# Designing a nanobody against an AlpA family transcriptional regulator

The site on this AlpA family transcriptional regulator from Gammaproteobacteria poses a mixed chemical problem. Acidic and basic side chains lie among hydrophobic ones on its helices, and a nearby loop offers backbone hydrogen bonds. A binder has to cover the greasy parts without stranding the polar groups. Nothing here is measured in a laboratory: all structures and outcomes are computed predictions.

Target sequence: MRELRDDSLIDMKFMIEDAGYTAKYFYSQINAGKLPKPIKLGRTSRWMYADYQNWKRSFLSPLKNAS

Starting nanobody: QVQLQESGGGLVQPGGSLRLSCAASGFISSRSWMNWVRQAPGEGREWVSSIRWGTGSTYYADSVKGRFTIARDNVKNTLYLLMDSLKSDDTAVYYCARLAFGGGDGPGPDISWGQGTQVTVSS

Modelled complex:
Amino acid sequence: MRELRDDSLIDMKFMIEDAGYTAKYFYSQINAGKLPKPIKLGRTSRWMYADYQNWKRSFLSPLKNAS
Amino acid sequence: QVQLQESGGGLVQPGGSLRLSCAASGFISSRSWMNWVRQAPGEGREWVSSIRWGTGSTYYADSVKGRFTIARDNVKNTLYLLMDSLKSDDTAVYYCARLAFGGGDGPGPDISWGQGTQVTVSS
Repeated sequence: MRELRDDSLIDMKFMIEDAGYTAKYFYSQINAGKLPKPIKLGRTSRWMYADYQNWKRSFLSPLKNAS
Repeated sequence: QVQLQESGGGLVQPGGSLRLSCAASGFISSRSWMNWVRQAPGEGREWVSSIRWGTGSTYYADSVKGRFTIARDNVKNTLYLLMDSLKSDDTAVYYCARLAFGGGDGPGPDISWGQGTQVTVSS
């Protein structure tokens, strides 16, 4: 099992277990534009690990200051 | 309701070290993210480091990796930031922040901020 990197793909179960929110909650975040839409791999949905980590950090800095 | 109070800031020469503390009043759940965020004059807030309260897993911004160490003491309910090899670019107000995920269908995360402690790195 390899270590998670910024470009590692995670699934909804990973996010539910990590943050404790339901799939319904995460899809509301996607619909609101706060979490990026999933990457579709056939019938499955995946997110980049970096995008999920940035979602968590966004609550600390509501406007991203990329510089 | 969690209240956070930072301390340990001050004036230091480049290459110096400081230890910041953040005393928390109230319960910090195991799923809480405890964070250091800094703001230099005229700039937005910059995330510095985080620790997952229950597991102790640590995370660092690239700008501070290898120089800063985040730690926590569950018994004293206190978050620390050990800063080594300080540079002028590290000059900022450092804030302690608790990010607590409510879970379920919501509500969204609850965030608590401290008042900040000034760190000044000047030759």

Numbering runs sequentially along each chain, without an antibody scheme. In the starting model, the binder's CDR3 follows the target's Gly20–Thr22 loop, CDR2 reaches target Asp18, and CDR1, CDR3 and framework residues gather around target Lys56 through Leu60. Each mutant is built on the best design so far, the incumbent, and compared with it. Changed residues are always the binder's, and the partners they contact are the target's.

1. The first mutant has tyrosine in place of Arg52 in CDR2 and tryptophan in place of Asp105 in CDR3. The arginine forms a salt bridge with target Asp18 and hydrogen-bonds to its backbone, while the aspartate hydrogen-bonds to Thr22. Predicted binding is weaker. Tyr52 keeps the backbone bond without the charge pair, Trp105 finds no lasting partner, and binder Gly104 lets go of Thr22. Either change could be responsible.

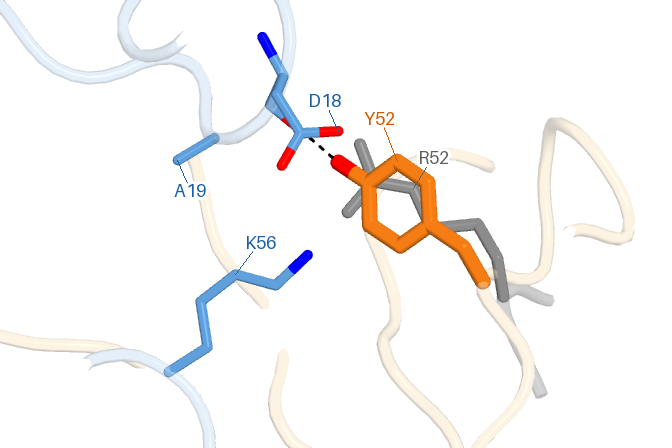
Tyrosine in place of Arg52 near target Asp18, Ala19 and Lys56, with the old side chain gray, the new one orange and target residues blue. Only one of the repeated predictions is pictured each time, with dashes for its possible hydrogen bonds; the text goes by what most predictions agree on, which may be fewer bonds.

2. Next comes serine in place of both Arg52, the partner of target Asp18, and CDR3's Gly102, whose backbone bonds to Tyr21. The pair is predicted to be harmless, though no improvement, so the incumbent stays. Ser52 loses steady contact, Ser102 keeps the backbone bond, and binder Phe101 picks up Trp55. The Asp18 salt bridge therefore seems dispensable, at least in this setting.

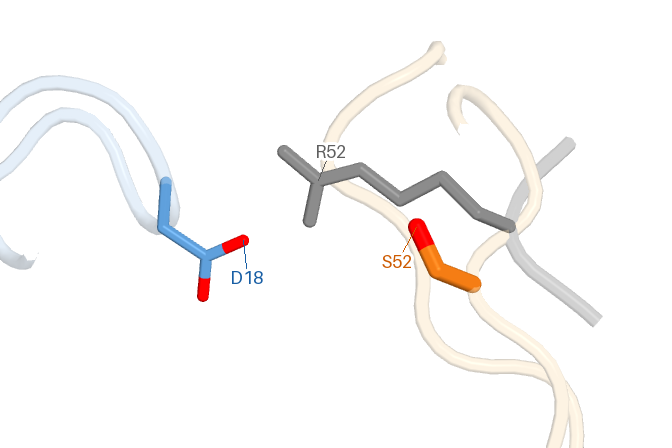
Serine in place of Arg52, with target Asp18.

3. Within CDR3, tyrosine goes in place of both Phe101 and Gly106. The phenylalanine nestles against target Ala19, Tyr21 and Lys56, and the glycine grazes Tyr21 and Tyr25. This mutant ranks worse. It cannot be placed reliably on the target, so there are no contacts to explain the loss.

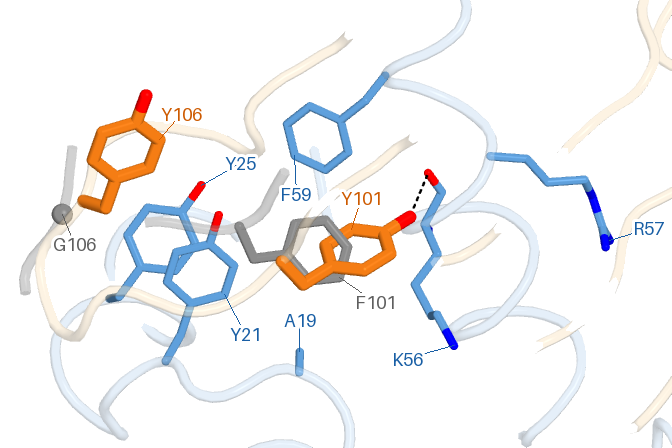
Tyrosines in place of Phe101 and Gly106, with target residues including Ala19, Tyr21, Tyr25 and Lys56.

4. CDR2 receives lysine in place of Arg52 and threonine in place of Ser57. The arginine pairs with target Asp18 but lies near the similarly charged Lys56; the serine has no regular partner. Predicted affinity is higher, and both changes enter the incumbent. Lys52 keeps the Asp18 interactions without the close approach to Lys56, while Thr57 stays unengaged. Binder Arg31 gains Glu17 and Ala19, and Phe101 gains Trp55, although Gly102 loses its bond to Tyr21. Reduced repulsion may contribute, but neither change is tested alone.

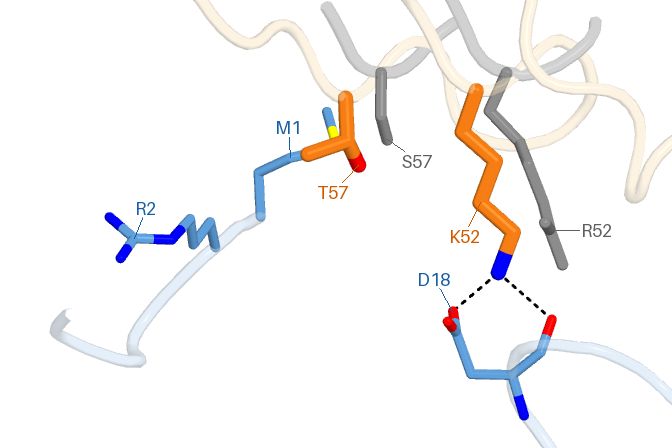
Lysine in place of Arg52 and threonine in place of Ser57, with target Met1, Arg2 and Asp18.

5. Here tryptophan stands in place of CDR2's Tyr59, which rests on target Gln53, and alanine in place of Asp105, which bonds to Thr22. The result is a large predicted loss. Trp59 retains Gln53 and adds a hydrogen bond to Tyr49, but Ala105 only brushes Thr22 and Tyr25. Losing the aspartate's hydrogen bond is a plausible cost, shared with mutant 1, though the bulkier ring may also matter.

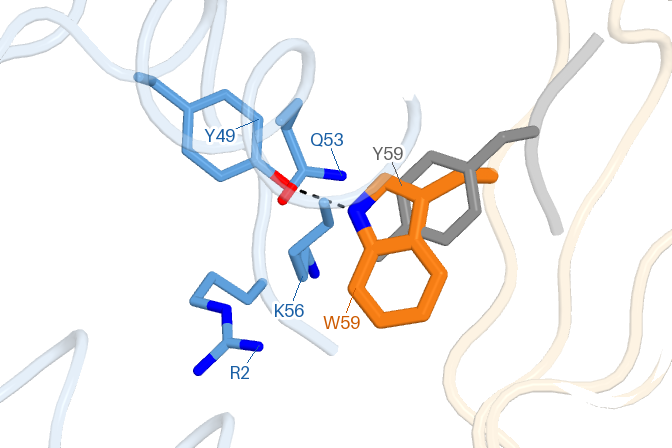
Tryptophan in place of Tyr59, with target Arg2, Tyr49, Gln53 and Lys56.

6. Two CDR3 glycines change, with aspartate in place of Gly104 and phenylalanine in place of Gly108. The former bonds backbone to backbone with target Gly20 and Thr22, and the latter skims Tyr21 and Tyr25. Predicted binding is far weaker, and no trustworthy arrangement of the complex emerges. Glycine permits turns and close approaches that other residues resist, which this loop may need.

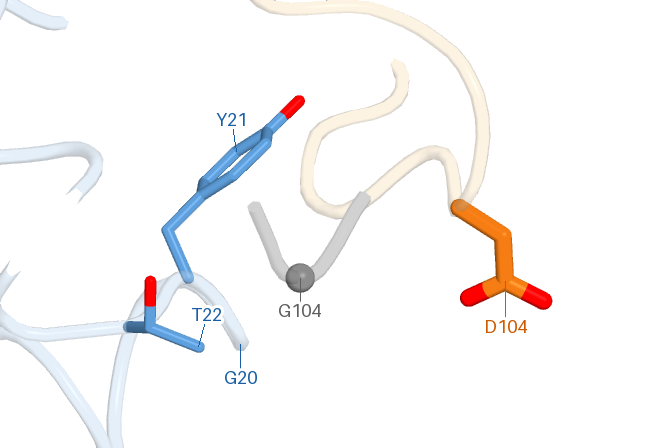
Aspartate in place of Gly104, overlaid on the incumbent's pose, with target Gly20, Tyr21 and Thr22.

7. A single change puts tryptophan in place of Gly102, whose backbone now bonds to that of target Ala19. It is predicted to be harmful. Trp102 bonds through its backbone to Tyr21 instead, and neighbouring Phe101 loses contact with target Phe59. The indole gains no evident packing, so it may shift the loop without compensation.

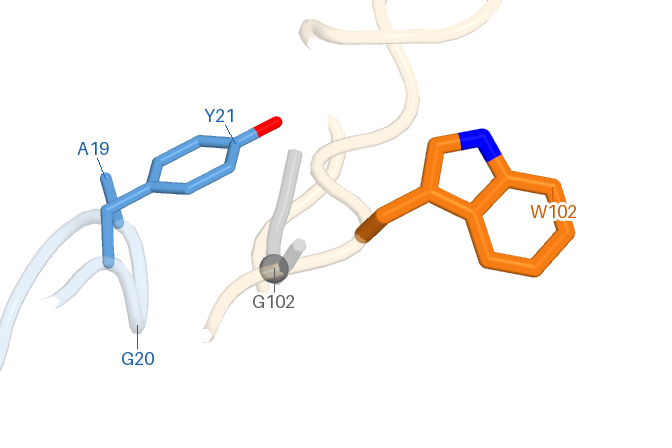
Tryptophan in place of Gly102, with target Ala19, Gly20 and Tyr21.

8. Tryptophan in place of Gly102 now comes with aspartate in place of Trp33 in CDR1. The glycine bonds to target Ala19, and Trp33 lies across Gln53, Lys56 and Arg57. The mutant ranks better and becomes the incumbent with both changes. Asp33 forms a salt bridge with Lys56, the Trp102 backbone bonds to Tyr21, and binder Tyr59 gains Asp6. Since only Asp33 distinguishes this from mutant 7, it earns the credit, probably by giving the target's lysine a countercharge.

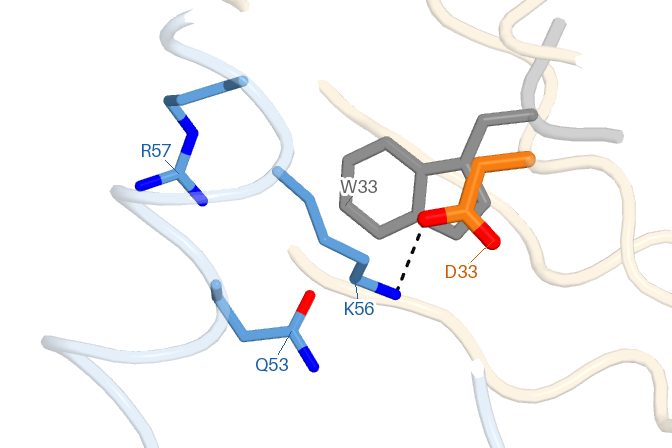
Aspartate in place of Trp33, with target Gln53, Lys56 and Arg57.

9. This mutant carries glutamate in place of Tyr59 and methionine in place of CDR3's Pro109. The tyrosine hydrogen-bonds to target Asp6 and also leans on Tyr49, Gln53 and Arg57; the proline meets target Phe59. Predicted affinity is much lower. Glu59 bonds to Tyr49 but brings negative charge beside Asp6. Met109 still reaches Phe59, yet binder Trp102 and Pro107 lose their backbone bonds to Tyr21 as Gly108 gains one. Repulsion and a less constrained loop are both reasonable suspects.

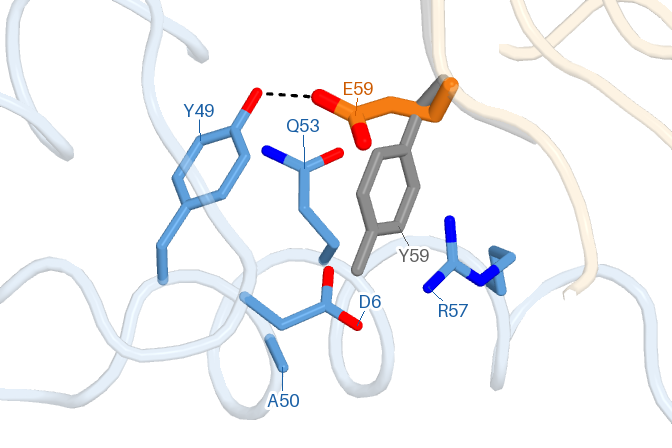
Glutamate in place of Tyr59, with target residues including Asp6, Tyr49, Gln53 and Arg57.

10. Lysine in place of CDR1's Arg31 accompanies valine in place of Gly106. The arginine lies against target Ala19 and Gly20, while the glycine is at the fringe of Tyr21 and Tyr25. Together they rank far worse. Lys31 bonds to the Glu17 backbone and Val106 contacts Tyr21, but binder Asp33 loses its packing against Lys56, and Trp102 its bond to Tyr21. The new contacts may come at the price of displacing established ones.

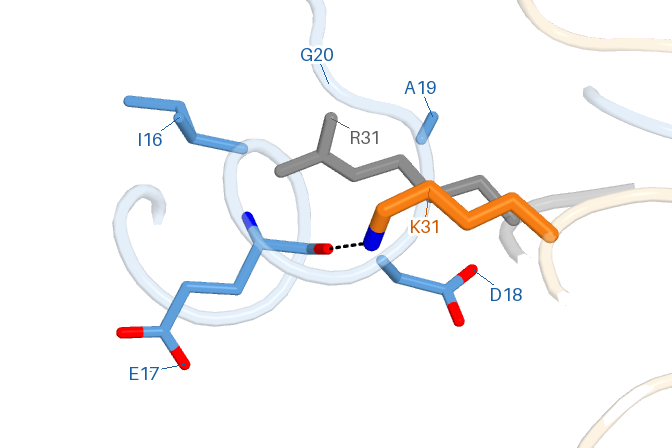
Lysine in place of Arg31, with target Ile16 through Gly20.

11. Serine goes in place of both Arg31, which covers target Ala19 and Gly20, and Trp102, whose backbone bonds to Tyr21. A predicted loss follows. Ser102 preserves that bond, but Ser31 scarcely reaches Asp18, and binder Tyr59 parts from Asp6. Serine may be too short to replace the arginine's packing, although removing the indole could contribute.

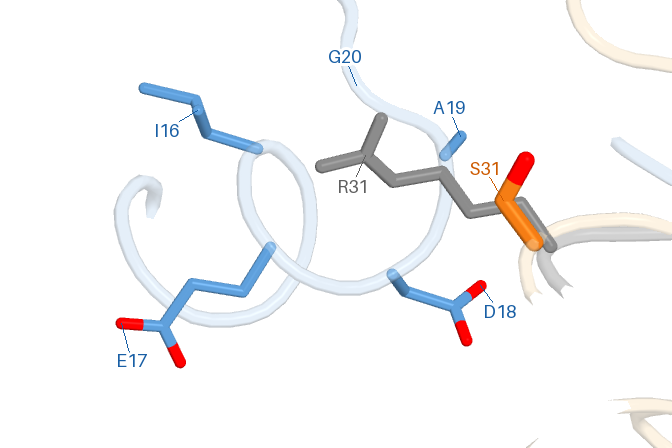
Serine in place of Arg31, with target Ile16 through Gly20.

12. CDR3 takes leucine in place of Phe101 and serine in place of Asp105. The ring contacts target Ala19, Tyr21 and Lys56, and the carboxylate bonds to Thr22. The combination is predicted to be very harmful. Leu101 keeps Ala19 and Lys56 but misses Tyr21, and Ser105 holds nothing consistently. Both changes appear to loosen the grip on the same target loop.

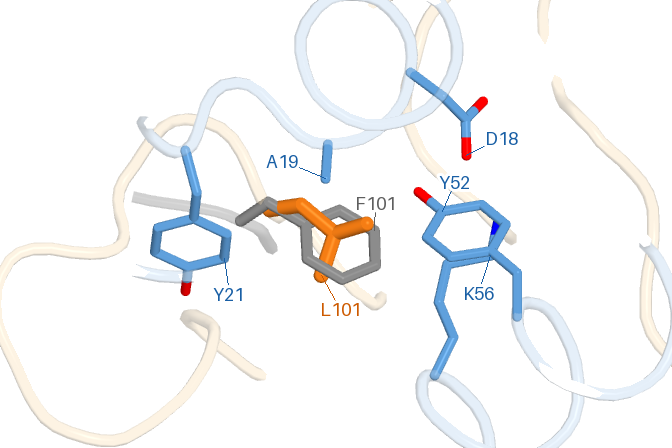
Leucine in place of Phe101, with target residues including Ala19, Tyr21 and Lys56.

13. Now tyrosine is in place of Arg31, which rests on target Ala19 and Gly20, and methionine in place of CDR3's Leu99, which rests on Phe59 and Leu60. Predicted binding weakens. Tyr31 makes only glancing contact with Glu17 and Asp18. Met99 sits against Lys56 and Leu60, while binder Asp33 loses its Lys56 packing and Tyr59 loses Asp6. As in mutants 10 and 11, the arginine's packing may be missed, but a second change again clouds the reading.

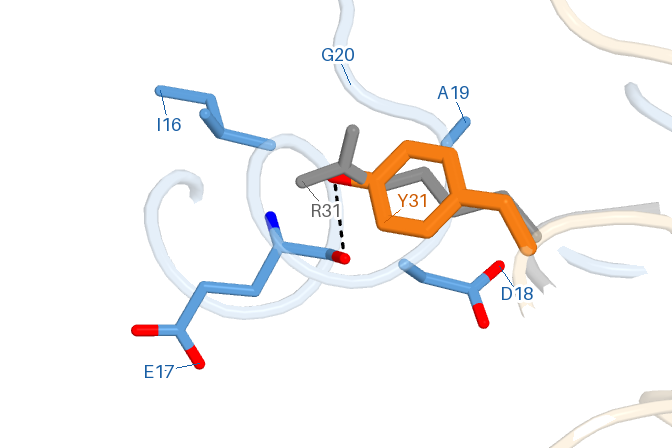
Tyrosine in place of Arg31, with target Ile16 through Gly20.

14. The only change here is isoleucine in place of Asn35, a CDR1 residue lying against target Leu60. This brings a predicted gain and is carried into the incumbent. Ile35 contacts the same leucine, and binder Leu99 adds Lys56. The likely reason is better matched chemistry: a hydrocarbon side chain can cover leucine without the cost of burying a polar amide.

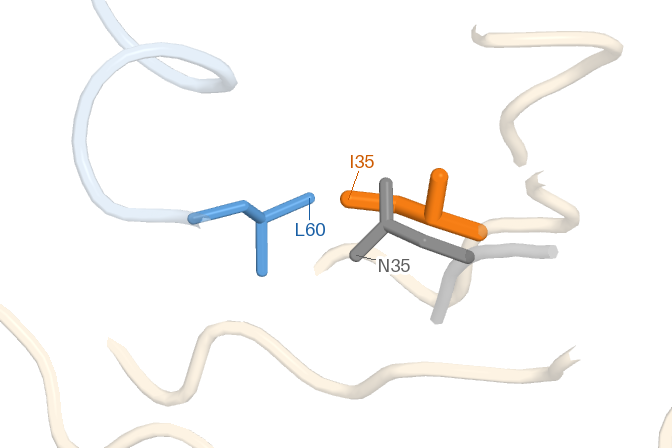
Isoleucine in place of Asn35, with target Leu60.

15. Isoleucine in place of Asp33 is paired with phenylalanine in place of Leu99. The aspartate makes the salt bridge to target Lys56, and the leucine touches Lys56 and Leu60. Predicted affinity falls sharply. Ile33 has no stable contact, Phe99 settles on Phe59 and Leu60, and binder Ile35 loses Leu60. The missing countercharge fits the lesson of mutant 8, and the larger ring may also crowd Ile35 aside.

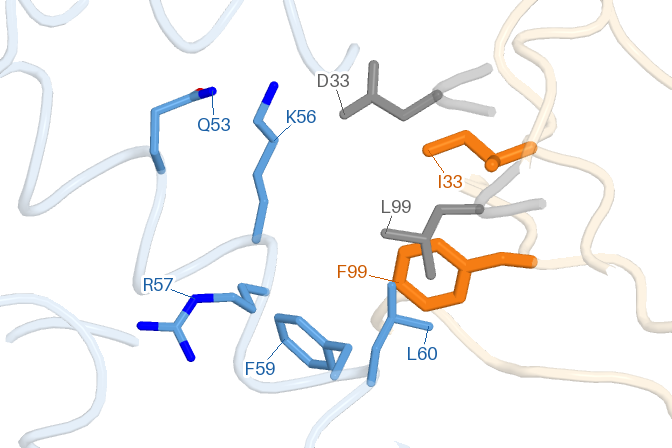
Phenylalanine in place of Leu99 and isoleucine in place of Asp33, with target residues including Lys56, Phe59 and Leu60.

16. In CDR3, arginine goes in place of Gly103, which lightly contacts target Ala19 through Tyr21, and glycine in place of Pro107, whose backbone bonds to Tyr21. The mutant ranks worse than the incumbent. Arg103 merely grazes Gly20, Gly107 lacks the proline's bond, and binder Trp102 also loses its bond to Tyr21. Moving flexibility from one position to another may disturb the loop's shape.

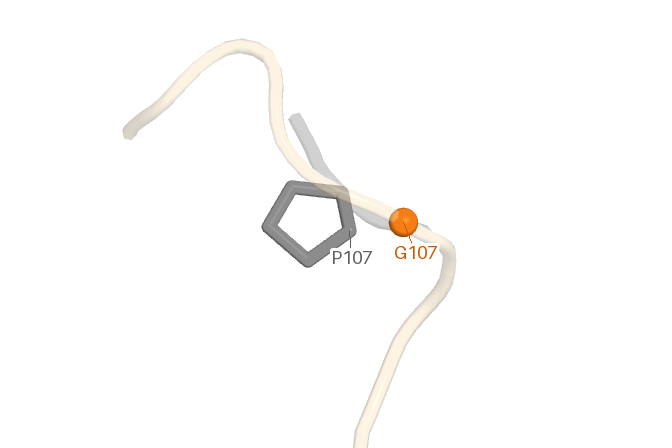
Glycine in place of Pro107, with no target residue near enough to draw.

17. Also in CDR3, methionine in place of Ala97 comes with tyrosine in place of Pro107. The alanine hardly reaches target Leu60, and the proline's backbone bonds to Tyr21. The predicted loss is large. Tyr107 keeps that bond, though binder Trp102 loses its own. Met97 now presses against Leu60, while binder Ile35 and Trp113 both lose it. This suggests overfilling around the leucine, perhaps compounded by losing the proline's rigidity.

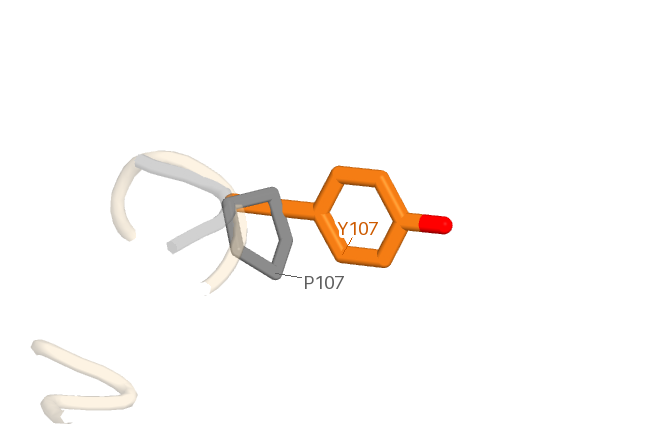
Tyrosine in place of Pro107, with no target residue within drawing range.

The best design overall is mutant 14, which ranks far better than the start and has a confidently predicted interface. It carries aspartate in place of Trp33, isoleucine in place of Asn35, lysine in place of Arg52, threonine in place of Ser57 and tryptophan in place of Gly102.

Final nanobody: QVQLQESGGGLVQPGGSLRLSCAASGFISSRSDMIWVRQAPGEGREWVSSIKWGTGTTYYADSVKGRFTIARDNVKNTLYLLMDSLKSDDTAVYYCARLAFWGGDGPGPDISWGQGTQVTVSS

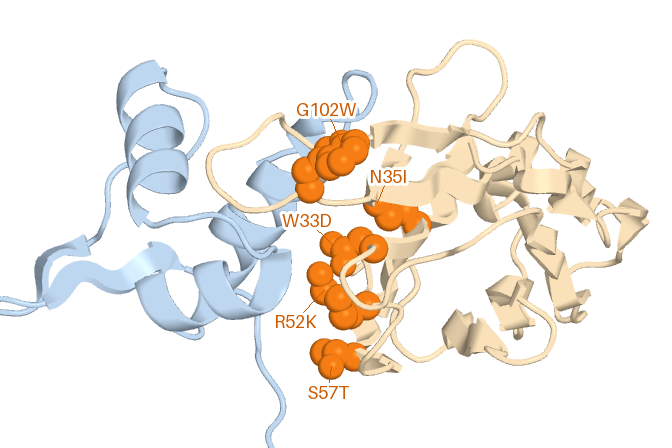
The whole final complex, with the target pale blue, the binder pale orange and side chains that differ from the start as orange spheres.

The predictions most clearly favor an acidic side chain at binder position 33, facing target Lys56, and an aliphatic one at 35, against target Leu60. Binder Leu99 and Trp113 complete the cover on that leucine, while Pro109 and Ile111 meet target Phe59. In CDR2, the favored design has Tyr59 bonding to target Asp6 and Lys52 pairing with target Asp18, although the lysine again lies near Lys56 and a salt bridge here appears optional. Framework residues also engage target Arg57, Lys64 and Asn65, but their importance is untested.

Along target Ala19 through Thr22, the predictions favor keeping the binder's long Arg31, aromatic Phe101 and hydrogen-bonding Asp105, together with Gly104 and Pro107, which present backbone to the target. That evidence comes from paired changes and is less certain, and neither Thr57 nor Trp102 is shown to help alone. The predictions lean against negative charge beside target Asp6, extra bulk at binder positions 97 and 99 around target Leu60, and replacing the glycines and prolines from 103 to 109 in CDR3.